# Designing a minibinder against the RecR Toprim domain

How does a small protein grip a surface that is partly greasy and partly polar? This site on the Toprim domain of recombination protein RecR from Orientia tsutsugamushi presents a helix bearing hydrophobic and acidic side chains, followed by a loop and a strand. A binder must cover nonpolar surface while compensating any polar groups it takes away from water.

Target sequence: STIAVVESVADLWALERSKVFKGWYHVLGKTLSAVSGNDAVNSLKLPKLLNRIREYKVQEIILATNSTIDGQMTAFFVIDYLKDENLKISKLASGIP

Starting binder, 83 residues: GERRRVVDFLREARDEADSPKVRELAALMLRVLPTLKNNTTIEFPLAYRHKKTGKIYYLYADVRFYPDGSWEVLSLRIYERNQ

Folding the sequences together gives this model.
Amino acid sequence: STIAVVESVADLWALERSKVFKGWYHVLGKTLSAVSGNDAVNSLKLPKLLNRIREYKVQEIILATNSTIDGQMTAFFVIDYLKDENLKISKLASGIP
Amino acid sequence: GERRRVVDFLREARDEADSPKVRELAALMLRVLPTLKNNTTIEFPLAYRHKKTGKIYYLYADVRFYPDGSWEVLSLRIYERNQ
């Protein structure tokens, strides 16, 4: 079981159109630059993500945020939040050769 | 080794990139990397422009982290552009 973490619903639909991915989605709704540092965990809905990981025994997270600086910062923030969980985390940069 | 090349690149980006956000990202990467203990694979596409010379440097690395705190570079490409 796999969760893809995306920034927006548009990113979700792009992956759905490809018909390659068959897992769950977590839509962040914003990047780190759009939240205050004191509330980033809740604003990115990370406790909900963690609950789903534990409840469904998710084995893999794919960080599919955009390759922008803001997207990369957001991805690393999520990695740090999940670092103690027993799961595989992959971070890919879209559009890089 | 290749781990040192990745860390040195990130340190240079943290200290010498012209963009404050790129400096912040590099600093975040440097703080997070040594704490990763899961079988985590991370692709590092990072680029920065050196504030003093204007050269653009690129890092592409795939890195795997292990539960004992060790990590290895699975692939690495570093290059520069003078344009």

All structures and binding effects here are computed, and only experiments could confirm them. Each round makes one or more replacements in the template, meaning the best design so far.

## The helical face and the neighboring strands

Which is predicted to bind more tightly, the V32F+Y60D variant or the starting template? The template is. Binder V32 rests against target F76 and D80, while binder Y60 covers target I96. The variant has no reliably modelled pose. Phenylalanine may crowd the helix, and aspartate is a poor partner for isoleucine, but their effects cannot be separated.

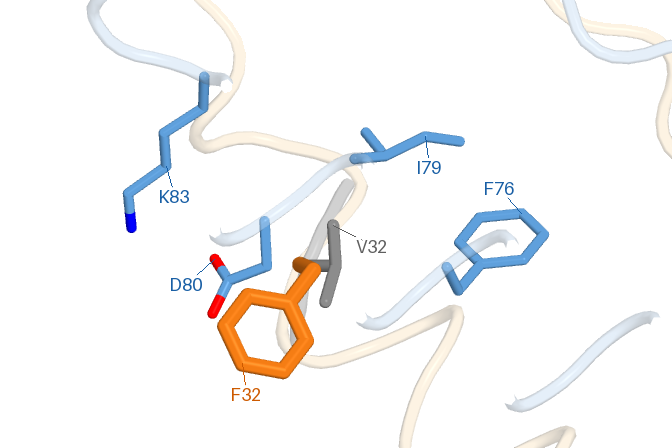
V32F is overlaid on the template's pose, with the old side chain gray, the new one orange, and target F76, I79, D80 and K83 blue. The close-ups each come from a single predicted structure, whose polar contacts are dashed; the discussion ignores those that don't recur across predictions.

Is a gain, a loss or no change expected from M29L? A loss. Binder M29, on helix 2, lies against target F76, and with leucine the binder's placement becomes uncertain. Both side chains are hydrophobic, so shape probably matters: flexible methionine may fit around the ring where branched leucine cannot.

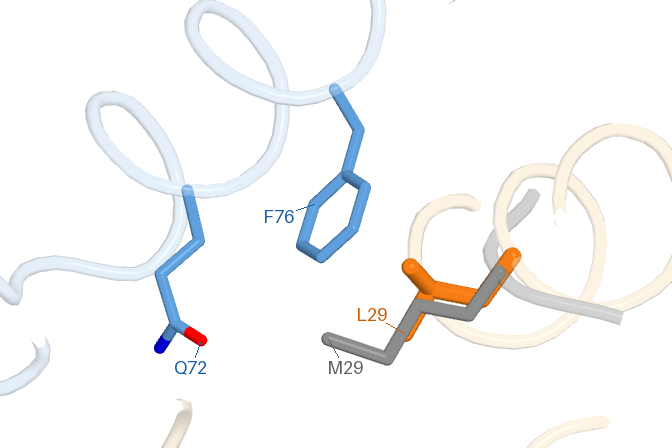
M29L is shown with target Q72 and F76.

Is predicted binding better after E24Q, or not? Better, yes, and Q24 enters the template. Both side chains touch target M73, but nearby contacts appear: binder K21, L28 and V32 reach target M73, F77 and I79, respectively. Shedding a negative charge may help helix 2 settle against a target helix that carries acidic residues.

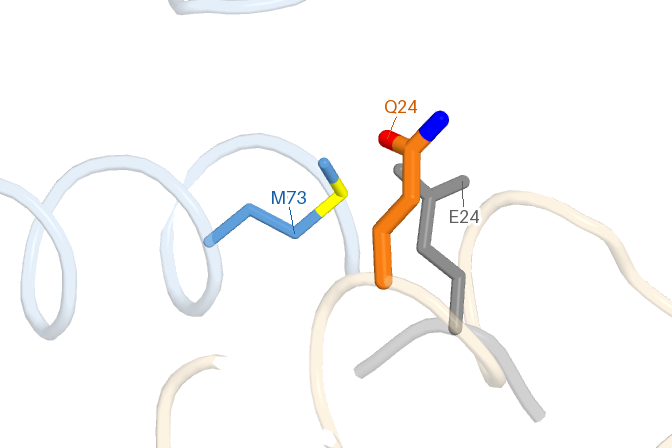
E24Q is shown beside target M73.

Can you say whether E43N raises modelled binding? It does, and the replacement is kept. On binder strand 1, N43 retains glutamate's contact with target A93 and adds a hydrogen bond to target K91, although binder K21 leaves target M73. The shorter, neutral amide may fit this strand more comfortably.

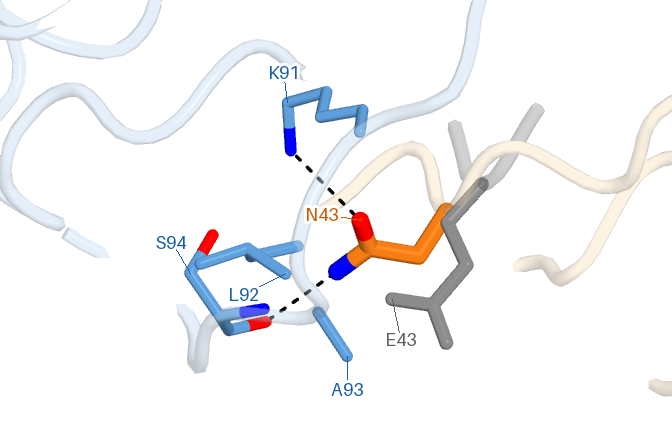
E43N appears with target K91, L92, A93 and S94.

## The connecting loop and the rim

Is V32R+N38M expected to improve or worsen binding? It worsens the prediction sharply. In the template, binder V32 touches target F76 and I79, and binder N38 hydrogen-bonds to the backbone of target L87 and I89. No dependable pose emerges for the variant. Arginine brings charge to a greasy patch and methionine cannot reproduce the amide's bonds, so either could be responsible.

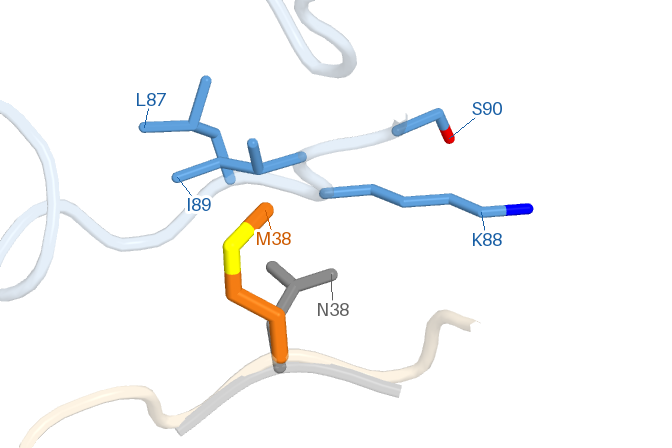
N38M is overlaid on the template's pose near target L87, K88, I89 and S90.

Compare K21S with the template: which has the stronger computed binding? The template, by a wide margin. Binder K21 lies against target I69 and forms a salt bridge with target D70. Serine only grazes target I69 and M73, and binder N38 also loses its packing against target I89. Lysine apparently supplies both reach and a complementary charge.

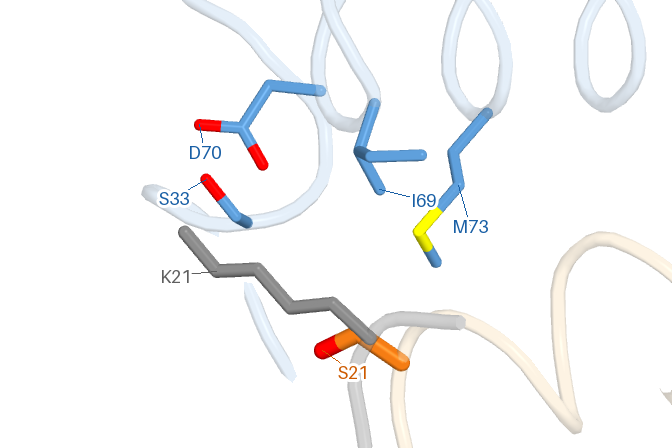
K21S is shown with target S33, I69, D70 and M73.

Gain, loss or no change in predicted binding from S19D? Essentially no change, so the template keeps serine. Neither side chain at this binder loop position makes lasting contact with the target, which probably explains why the added charge matters little.

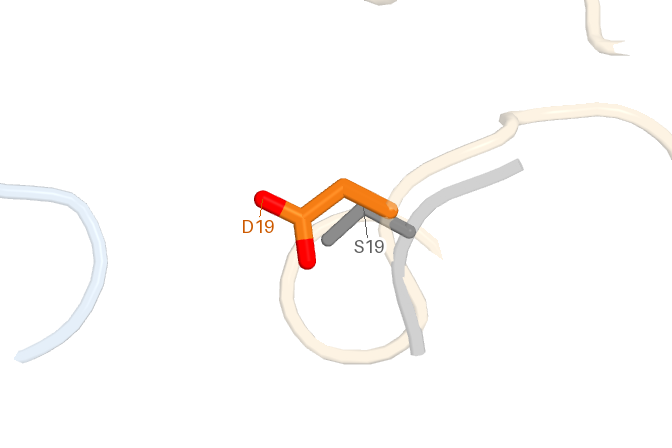
S19D is shown with no target residue close enough to draw.

Is binding expected to be better after G1S+L36N, or not? Better, and both replacements carry forward. Binder position 1 has no stable target contact either way. Binder L36 rests on target I79, whereas N36 only brushes target I79 and K83.

The surrounding loop changes its grip. Binder K37 gains a backbone hydrogen bond with target K83 and contact with target D84, and binder N38 bonds to the backbone of target L82. Meanwhile, binder T35, I42 and N43 lose their packing against target K83, K91 and A93, respectively. Trading packing for backbone bonds plausibly explains the gain, although this round does not isolate L36N.

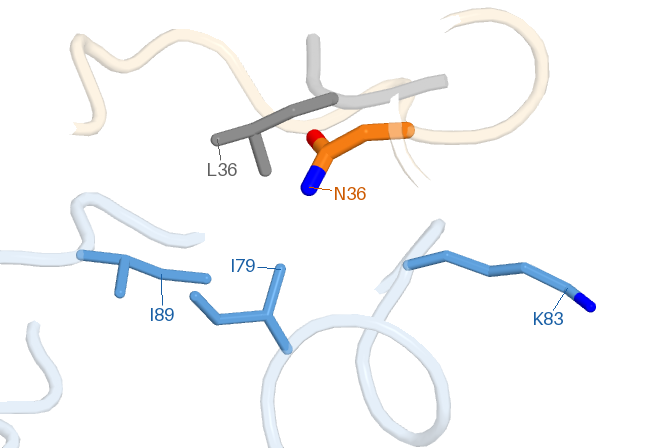
L36N appears with target I79, K83 and I89.

## Across the strand, helix and loop

Can you say whether N43R raises predicted binding? It doesn't; the estimate is flat, and N43 stays. In this template, binder N43 only skims target F76 and K91, and arginine skims just F76. Binder K21 regains target M73. With asparagine so lightly engaged at this stage, there may be little to lose.

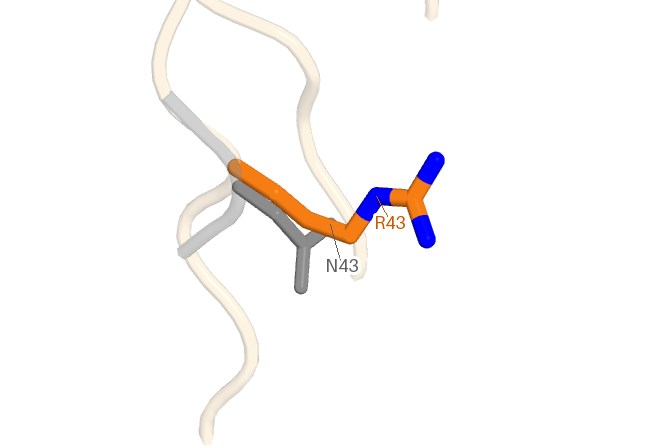
N43R is shown without target residues, as none is near enough to draw.

Does L28I improve or worsen modelled binding? Neither; it looks neutral, and leucine remains. Binder L28 touches target F76, F77 and D80, while isoleucine keeps only F76, and binder K21 again picks up target M73. Keeping a hydrophobic side chain against the ring may be sufficient.

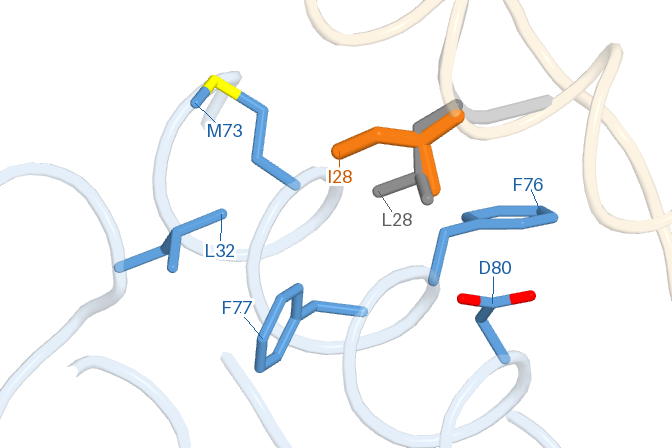
L28I is shown among target L32, M73, F76, F77 and D80.

Which is predicted to hold the target more tightly, R3E+N36L or the template? The template is. Binder position 3 stays out of steady contact with either charge. Restored L36 lies against target I79 and K83, and binder T35 and I42 recover their packing, but the contacts recently gained by binder K37 and N38 vanish. This reversal supports the idea that the loop's backbone bonds outweigh leucine's packing, though R3E may contribute.

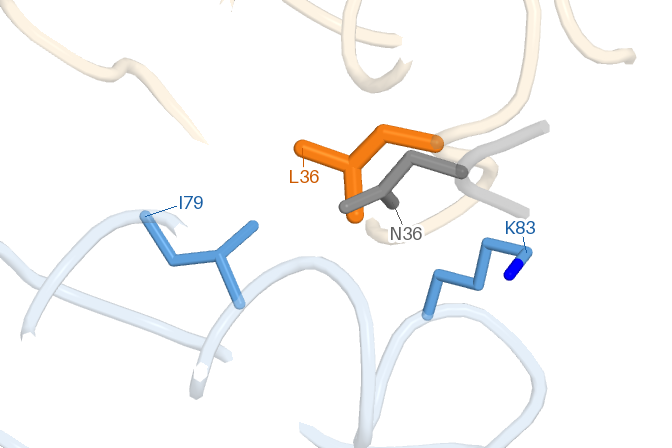
N36L is shown beside target I79 and K83.

Is the forecast for L28N+F44E a gain, a loss or no change? A large loss. Binder L28 and F44 both meet target F76, one from helix 2 and the other from strand 1, and the variant cannot be placed reliably. An amide and a carboxylate would be costly to bury against that ring, but the share due to each is unknown.

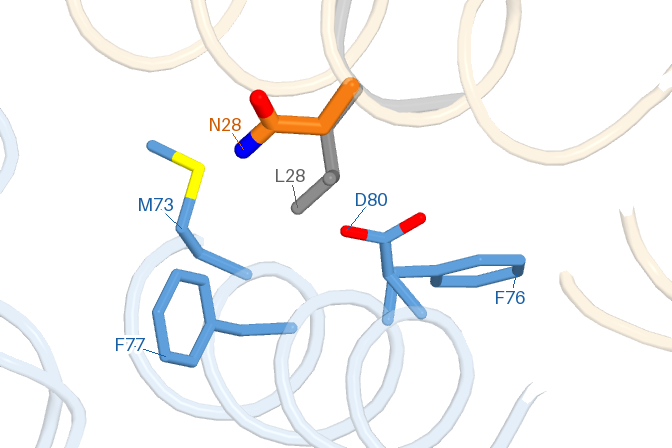
L28N is overlaid on the template's pose with target M73, F76, F77 and D80.

## The binder's sheet and its neighbors

Is computed binding better after S19D+Y58V, or not? Better, yes, and both join the template. Binder position 19 still has no lasting target contact. On strand 2, binder Y58 has none either, but V58 meets target I96. Binder N43 gains a hydrogen bond to the backbone of target K91, and binder N43 and P45 both reach target S94. Because S19D alone is neutral on an earlier template, Y58V is the likelier cause, perhaps because a smaller side chain lets the sheet sit closer.

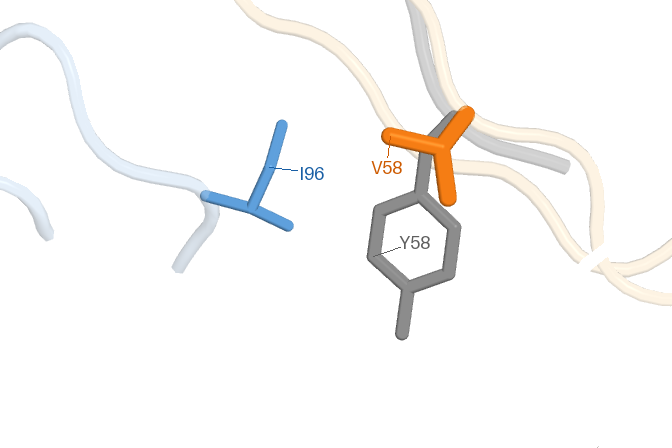
Y58V is shown with target I96.

Can you say whether I42V raises expected binding? It doesn't; the prediction is about level, so I42 stays. Both side chains reach from binder strand 1 to target F76 and I79. Valine is one carbon smaller but still branched and nonpolar, which seems to be enough.

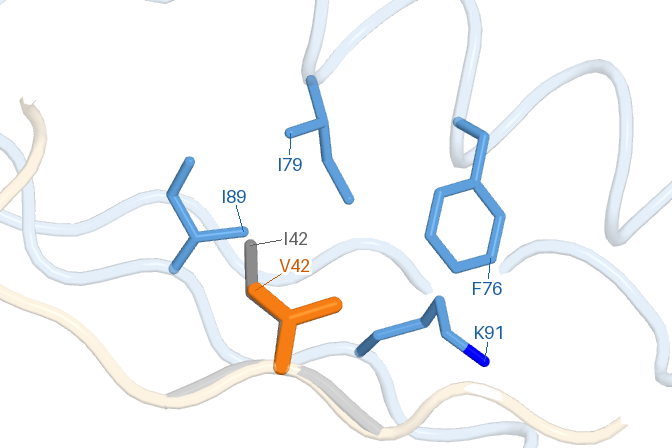
I42V appears with target F76, I79, I89 and K91.

Is L25Q+I42Q predicted to improve or worsen binding? To worsen it greatly. Binder L25 lies across target Q72, M73 and F76, while binder I42 covers target F76 and I79. With two glutamines, no trustworthy pose is found. Polar amides probably disrupt this hydrophobic cluster, though neither replacement can be blamed alone.

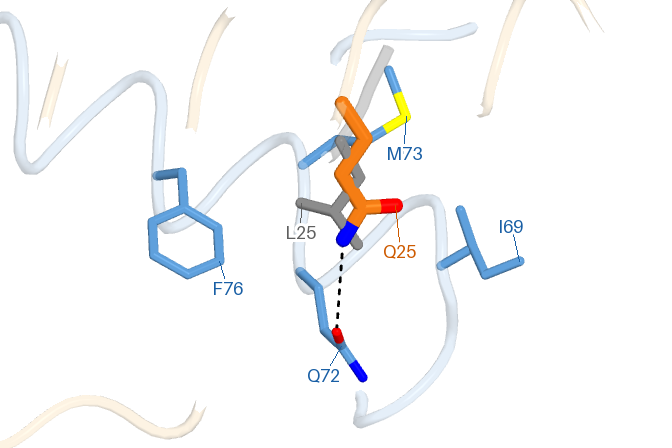
L25Q is shown with target I69, Q72, M73 and F76.

Compare N39Q with the template: which is modelled to bind more tightly? The template, by far. Binder N39 shares a backbone hydrogen bond with target L87, whereas Q39 hardly reaches target L87 and K88. Binder K37 loses target D84, and binder N38 loses bonds to the backbone of target K83 and E85, although binder V32 gains target F76. Since glutamine keeps the amide, asparagine's shorter geometry may be what supports the loop's shape.

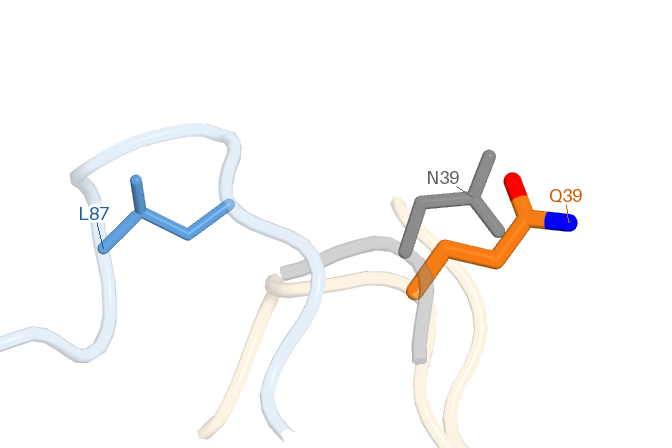
N39Q is shown beside target L87.

## The whole interface

The best design carries G1S+S19D+E24Q+L36N+E43N+Y58V. It is predicted to bind far better than the starting design, and its interface is modelled with confidence.

Final sequence: SERRRVVDFLREARDEADDPKVRQLAALMLRVLPTNKNNTTINFPLAYRHKKTGKIYVLYADVRFYPDGSWEVLSLRIYERNQ

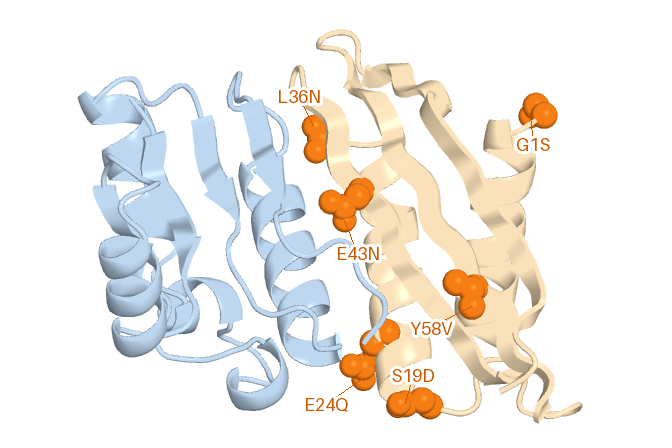
The final complex shows the target in pale blue and the binder in pale orange, with side chains that differ from the start as orange spheres.

The predictions favor hydrophobic side chains at binder positions 25, 28, 29, 32, 42 and 44, covering the patch around target M73, F76 and I79. Isoleucine at 28 and valine at 42 are tolerated, while methionine is preferred to leucine at 29. At the rim, they favor binder K21 opposite target D70 and neutral amides over glutamate at binder positions 24 and 43. Compact binder V58, alongside Y60, appears to suit target I96.

In the binder's loop, the favored arrangement has asparagines at 36, 38 and 39, with residues 37 to 39 hydrogen-bonding to the target's backbone. The predictions argue against disturbing that loop, shortening binder K21 to serine, or putting polar or charged groups into the hydrophobic cluster, although that last lesson rests on paired replacements.